The binder covers a patch of β-strands, with adjoining loops and a little of one helix, on an SRPBCC family protein from unclassified Gemmatimonadota. The binder is a nanobody, with three variable loops called CDR1, CDR2 and CDR3. All structures and binding effects here are computed, not measured.

Target: MDGGEPGDPRLTARRRRATLPPPMRPVSHTVIHPVAAPIERVFAVLTDPARIAQWLPGCGGVESPVPLRKGVRFKARFGNRETEFEVVDFAPPTAFGLVERGERNGWKTLFRLDETAGSTAVTVRDVWAPRSVLAWLRGRLREKRQVESQLEAILANVRKLLAP

Starting nanobody: QVQLVESGGGLVQPGGSLRLSCAASGFTLSRYTMSWVRQAPGEGFEWVSSITPTGTTYDGDSAKGRFTTSRDDAKNTLYLQMSNLQPEDTGVYYCATRASAWFDSESDSWGQGTQVTVSS

Backbone model:
């Protein structure tokens, strides 16, 4: 869902040609929802380490020694498990991306923010690049519903944090 | 039909200046956050700067103090004024409504960009 108006450049933008990947294309899932807040406020909530546990499902706390910028690594706690993330995309006020390190090494969560009619259209996308055909098949079959549910929860939490 | 056309690149010596232009057609660019991104040979895209509809600008670390982003609404044109250019600024510069090609490279549709080469 593009969410834009006729003549919106984000609706009509097309396509660089994909290079041929080695064994397979990344698995991705995408959710888009409007958030009733200006783009800068949405970006600030997403990128504030003190606020990440409030929107990231299952996260009990975040430790970051510095403000987030591209390349910064920070730790997040999920129950008794600790996960390290790295900021891989950071372009205020429109883009913020994380890669998960550890057991699911290479799993990315990518945010894109676009202005729309006094609100912000927030796109969140999980991307995973499997290393084998078997991993690719398991990623597409087992995780679709779970990943989509998690992305919906992220956006629902963000909307609650920015509700008037 | 939406188009973004970058121009104004060229060869300059270290310490030199260039002004890049991005002419937009098919939409009103001042209604969207617009960005400059660049790509050095063999590298990924680097976000350079953004300008919001209200005119607020955001600069990346490599651009701070040296580059100024502006727009001329009457001409529907975005500008990047670059000063004190150094060899590491060499690359192809693109304007976009997408701040980072990283996010959705399969749906990115940028113009050809404009080449900036900083060399003695």
């Amino acid at each position: 869902m593009d969410g834009g108006e006729p003549g919106d450049p984000r609706l009509t933008a097309r396509r660089r040609r994909a290079t041929l990947p080695p064994p397979m294309r990344p698995v991705s899932h995408t959710v888009i929802h409007p958030v009733a807040a200006p783009i800068e406020r949405v970006f600030a909530v997403l990128t504030d380490p003190a606020r990440i546990a409030q929107w990231l499902p299952g996260c009990g706390g975040v430790e970051s020694p510095v403000p987030l910028r591209k390349g910064v690594r920070f730790k997040a706690r999920f129950g008794n498990r600790e996960t390290e993330f790295e900021v891989v995309d950071f372009a205020p006020p429109t883009a913020f991306g994380l890669v998960e390190r550890g057991e699911r090494n290479g799993w990315k969560t990518l945010f894109r923010l676009d202005e729309t009619a006094g609100s912000t259209a927030v796109t969140v996308r999980d991307v995973w690049a499997p290393r084998s055909v078997l991993a690719w098949l398991r990623g597409r079959l087992r995780e679709k519903r779970q990943v989509e549910s998690q992305l919906e929860a992220i956006l629902a939490n963000v909307r609650k944090l920015l509700a008037p | 039909q939406v188009q973004l056309v970058e121009s104004g690149g060229g060869l300059v010596q270290p310490g030199g200046s260039l002004r890049l232009s991005c002419a937009a057609s098919g939409f009103t660019l001042s209604r969207y956050t617009m960005s400059w991104v660049r790509q050095a040979p063999g590298e990924g895209f680097e976000w350079v700067s953004s300008i919001t509809p209200t005119g607020t600008t955001y600069d990346g670390d490599s651009a701070k103090g040296r580059f100024t982003t502006s727009r001329d609404d009457a001409k529907n044109t975005l500008y990047l004024q670059m000063s004190n250019l150094q060899p590491e600024d060499t690359g192809v510069y693109y304007c976009a409504t997408r701040a980072s090609a990283w996010f959705d490279s399969e749906s990115d549709s940028w113009g050809q960009g404009t080449q900036v080469t900083v060399s003695s």

Numbering is sequential along each chain, not by an antibody scheme. Each design is compared with the parent sequence, the best one so far.

## Ala99Phe and Asp108Arg

In CDR3, Ala99 grazes target Ala91 and Thr94, and Asp108 grazes target Arg14 through Arg16. What do Ala99Phe and Asp108Arg do?

Predicted binding is reduced, and no reliable pose emerges. Crowding by the ring or repulsion between arginines could be responsible.

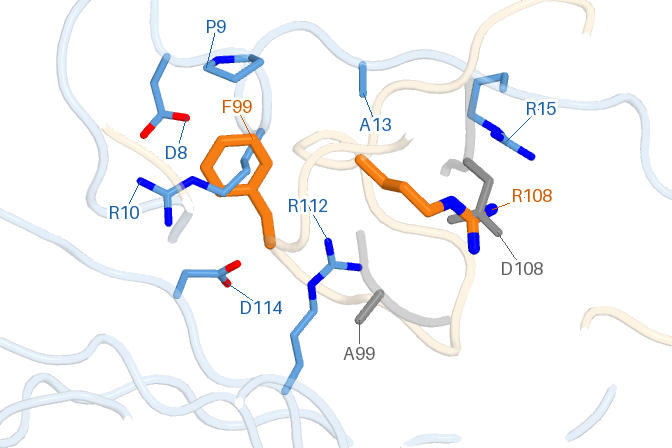
Asp108Arg and Ala99Phe are overlaid on the parent pose near target Arg15 and Arg112, with old side chains gray, new ones orange and target residues blue. These views use one predicted model apiece and draw its polar contacts as dashes; some don't hold up in repeat predictions, and the text doesn't count them.

## Phe27Tyr, Thr33Ile and Pro53Ile

CDR1's Phe27 rests on target Pro9, Thr33 touches target Thr94 and hydrogen-bonds to Glu115, and CDR2's Pro53 lies against that glutamate. How do Phe27Tyr, Thr33Ile and Pro53Ile fare?

The design is predicted to bind worse, and its placement is uncertain. Losing Thr33's hydrogen-bonding hydroxyl may contribute.

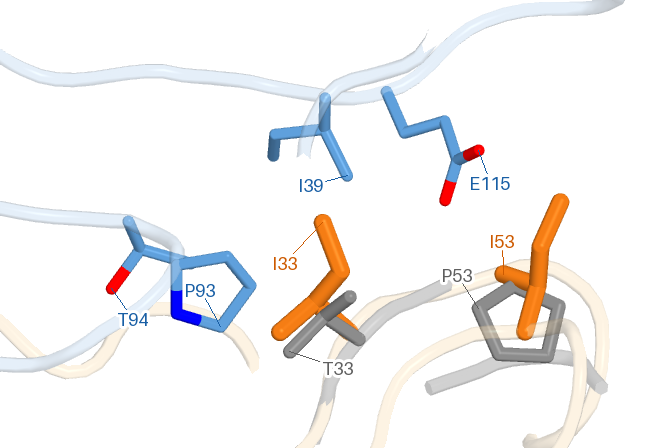
Thr33Ile and Pro53Ile appear with target Thr94 and Glu115.

## Arg31Lys, Tyr32Ala and Ser105Asp

In CDR1, Arg31 forms a salt bridge with target Glu5, and Tyr32 covers target Asp8, Pro9 and Arg10. CDR3's Ser105 has no lasting contact. What follows from Arg31Lys, Tyr32Ala and Ser105Asp?

Predicted affinity increases, and all three are kept. The nanobody shifts: Lys31 and Ala32 only brush target Glu115, Asp105 finds no steady partner, and binder Val2, Phe27 and Thr97 leave target Pro9. These contacts do not explain the gain.

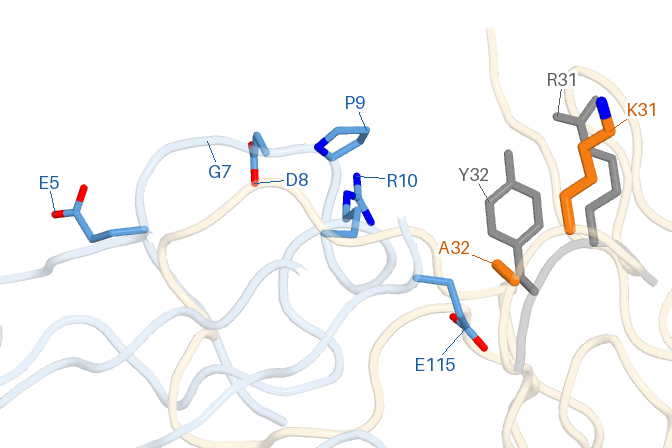
Tyr32Ala and Arg31Lys appear with target Glu5, Pro9 and Glu115.

## Ala99Leu

Binder Ala99 now lightly touches target Asp89, Ala91, Thr94 and Ala95. What does Ala99Leu do alone?

It is predicted to be strongly deleterious, leaving no dependable pose. The space against these strands probably fits little more than a methyl group.

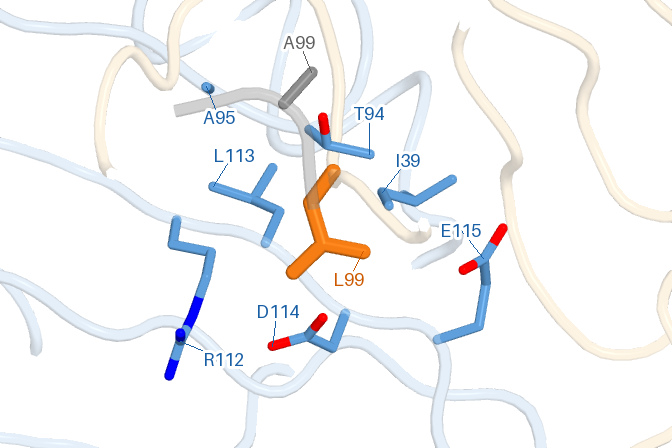
Ala99Leu is overlaid on the parent pose near target Thr94 and Ala95.

## Tyr58Arg, Arg98Ser and Ala99Met

CDR2's Tyr58 lies on target Pro92 and Pro93. In CDR3, Arg98 leans on target Arg112 and forms a salt bridge with Asp114, while Ala99 skims the strands. How do Tyr58Arg, Arg98Ser and Ala99Met compare?

Predicted binding is greatly reduced, with no trustworthy pose. Lost ring packing, a lost salt bridge and crowding at position 99 are all plausible causes.

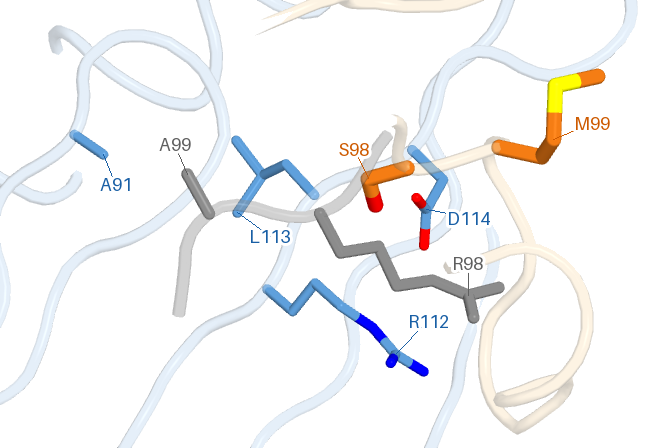
Arg98Ser and Ala99Met are overlaid on the parent pose near target Arg112 and Asp114.

## Arg98Trp

Binder Arg98 meets both a like charge, target Arg112, and an opposite one, Asp114. Does Arg98Trp help or hurt?

It is predicted to impair binding severely, and the nanobody cannot be placed reliably. The salt bridge may outweigh the repulsion, or the rigid indole may not fit.

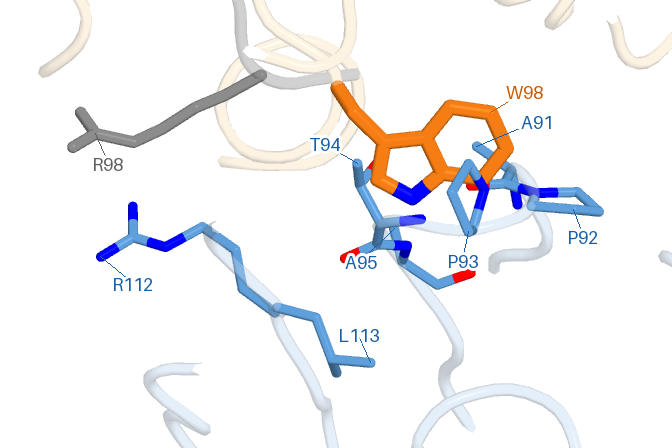
Arg98Trp is overlaid on the parent pose near target Thr94 and Arg112.

## Asp105Leu

CDR3's Asp105 has no steady partner on the target. What happens with Asp105Leu?

Predicted affinity decreases. Leu105 grazes target Leu110, Arg125 and Val127 in a shifted pose. Binder Ala99, Ala101 and Trp102 gain contacts, but Trp102 loses its packing against target Asp89 and Lys108, and binder Phe103 leaves target Leu110. That aromatic packing may be worth more than its replacements.

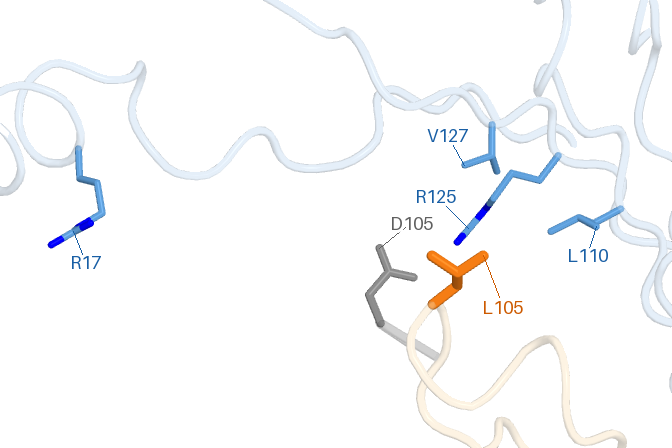
Asp105Leu appears with target Leu110, Arg125 and Val127.

## Asp105Ser, Glu106Ser and Asp108Gly

Of CDR3's Asp105, Glu106 and Asp108, only the last keeps even faint contact, with target Arg112. What comes of Asp105Ser, Glu106Ser and Asp108Gly?

The design is predicted to bind far worse and has no clear pose. Removing negative charge may weaken attraction to the target's arginines, and glycine may loosen the loop.

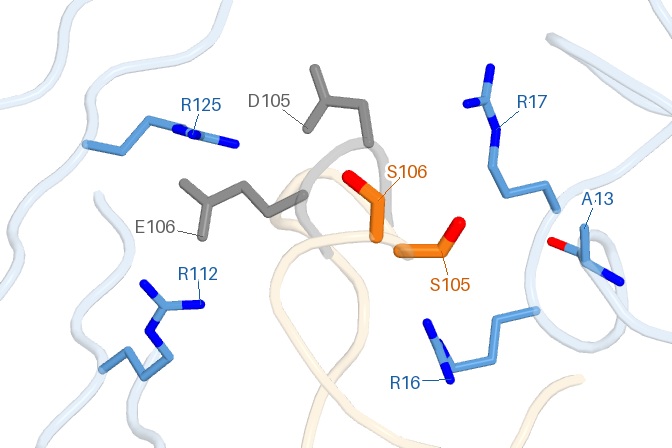
Asp105Ser and Glu106Ser are overlaid on the parent pose near target Arg112 and Arg125.

## Ala32Phe

CDR1's Ala32 just reaches target Glu115. How does Ala32Phe fare?

Predicted binding is improved, and Phe32 joins the parent sequence. The pose shifts, the ring settles against target Asp8, Pro9 and Arg10, and binder Asp104 gains a backbone hydrogen bond with target Arg15. The packing probably helps here, although the original tyrosine touched the same residues in a less favored design.

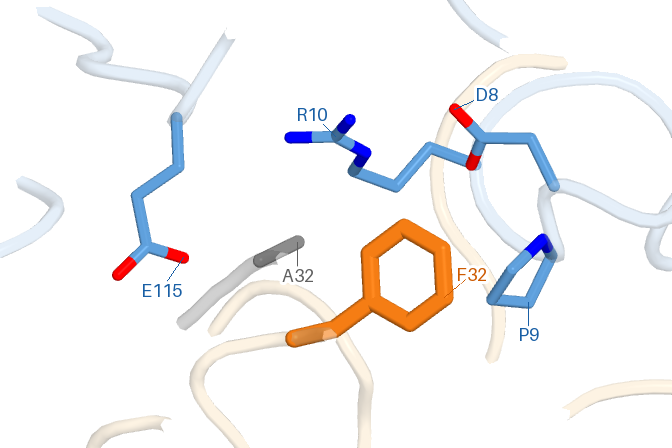
Ala32Phe appears with target Asp8, Pro9 and Arg10.

## Ser109Thr

Ser109, at the end of CDR3, rests against target Pro9. What does the extra methyl group of Ser109Thr do?

The mutation is predicted to be deleterious. Thr109 keeps the packing and adds a hydrogen bond to that proline's backbone, so the contacts leave the decline unexplained.

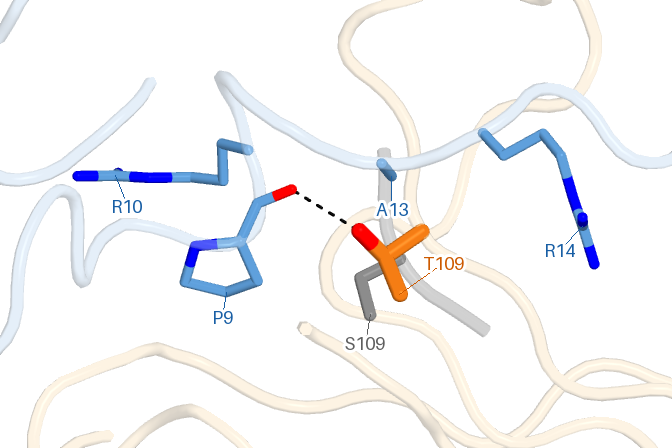
Ser109Thr appears with target Pro9 and Ala13.

## Pro53Ser and Thr97Pro

CDR2's Pro53 touches target Glu115, and CDR3's Thr97 touches target Pro9. What results from Pro53Ser with Thr97Pro?

Predicted affinity increases greatly, and both carry forward. Ser53 hydrogen-bonds to target Glu115 through backbone and side chain, while Pro97 meets target Pro9 and Arg10. Binder Thr52 reaches target Ile39, and binder Thr54 and Thr56 hydrogen-bond to target Glu40. Serine's backbone NH and hydroxyl, both absent in proline, likely suit the glutamate, though Pro97 may also help by stiffening CDR3.

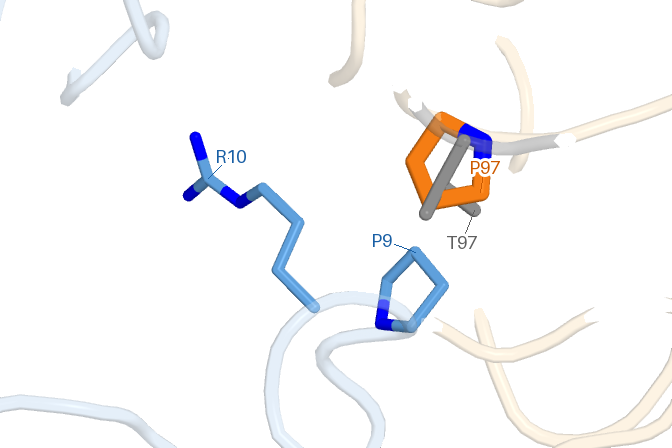
Thr97Pro appears with target Pro9 and Arg10.

## Thr33Arg, Ala99Ile and Asp104Asn

Binder Thr33 sits on target Pro93 and Thr94 and hydrogen-bonds to Glu115. In CDR3, Ala99 grazes target Ala91 and Thr94, and Asp104 now lacks a steady contact. What about Thr33Arg, Ala99Ile and Asp104Asn?

Together they are predicted to impair binding severely, giving no reliable pose. Larger side chains at positions 33 and 99 may crowd the surface around target Thr94.

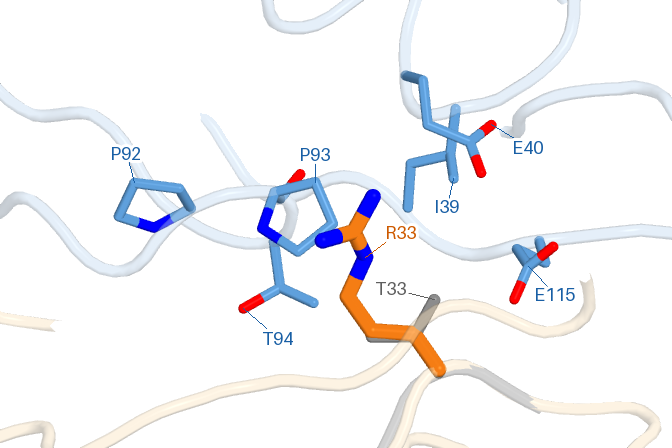
Thr33Arg is overlaid on the parent pose near target Thr94 and Glu115.

## Tyr58Arg and Trp102His

CDR2's Tyr58 covers target Glu40, Pro92 and Pro93, and CDR3's Trp102 covers target Asp89, Lys108 and Leu110. How do Tyr58Arg and Trp102His perform?

Predicted affinity decreases sharply. The nanobody adopts a different pose, where Arg58 has no stable contact and His102 makes a backbone hydrogen bond with target Arg112. One or both original rings probably anchor the interface.

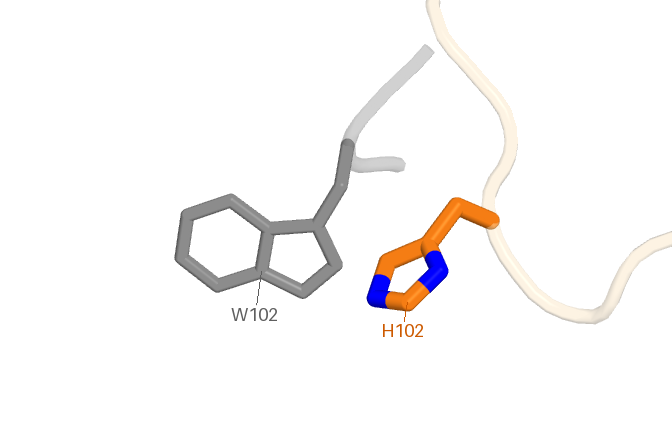
Trp102His is shown with the parent laid onto the new pose and no target residue close enough to draw.

## Ser50Glu and Ser100Asn

CDR2's Ser50 hydrogen-bonds to the backbone of target Pro92, and CDR3's Ser100 to target Asp89. What do Ser50Glu and Ser100Asn change?

The design is predicted to bind much worse, with its placement unresolved. Short hydroxyl side chains may fit where longer ones cannot, and charged glutamate cannot replace serine as a donor.

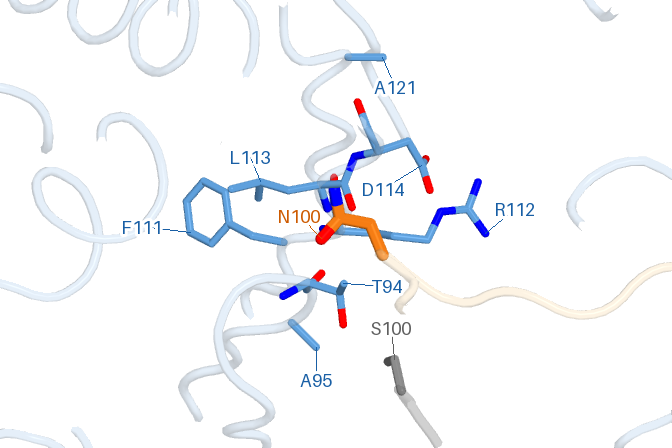
Ser100Asn is overlaid on the parent pose near target Ala95 and Arg112.

## Glu106Asp

CDR3's Glu106 brushes target Arg15. What is the effect of shortening it with Glu106Asp?

The mutation is predicted to be beneficial and is kept. Asp106 forms a salt bridge with target Arg112, and binder Trp102 gains a hydrogen bond to target Asp89. The shorter side chain seems to position the same charge better.

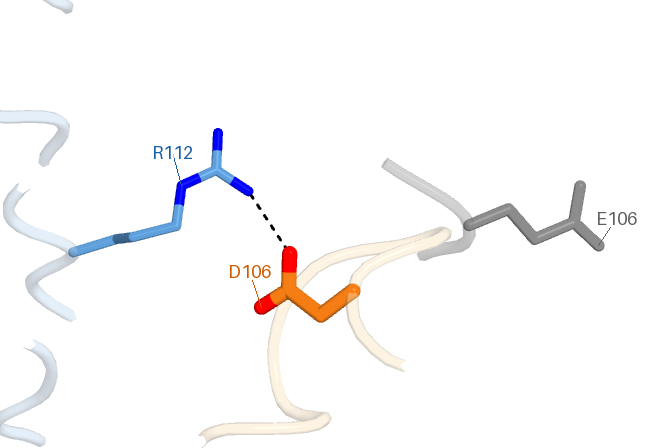
Glu106Asp appears with target Arg112, the parent laid onto the new pose.

## The resulting nanobody

The best design carries Arg31Lys, Tyr32Phe, Pro53Ser, Thr97Pro, Ser105Asp and Glu106Asp. It is predicted to bind far better than the start, with a confidently modelled interface.

Final nanobody: QVQLVESGGGLVQPGGSLRLSCAASGFTLSKFTMSWVRQAPGEGFEWVSSITSTGTTYDGDSAKGRFTTSRDDAKNTLYLQMSNLQPEDTGVYYCAPRASAWFDDDSDSWGQGTQVTVSS

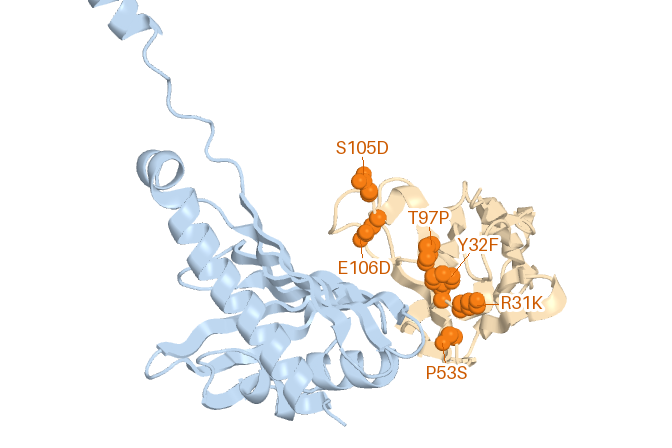
The final complex shows the target in pale blue and the binder in pale orange, with side chains that differ from the start as orange spheres.

## What this target wants

The predictions favor small hydrogen-bond donors facing the target's acids: binder Thr33 and Ser53 at Glu115, Thr52, Thr54 and Thr56 at Glu40, and Ser100 at Asp89. Aromatic rings supply the packing, with binder Trp47 and Tyr58 around target Pro92, and binder Trp102 and Phe103 around target Leu110. Phenylalanine is favored over alanine at binder position 32, although its packing does not persist in the final model.

Opposite charges complete the modelled interface: binder Asp61, Arg98 and Asp106 pair with target Arg69, Asp114 and Arg112, respectively.

The predictions disfavor enlarging binder Ala99, replacing Arg98 or stripping CDR3 of its acids. They also caution against changing binder Thr33, Ser50, Tyr58, Ser100 or Trp102, though that evidence comes only from combined mutations.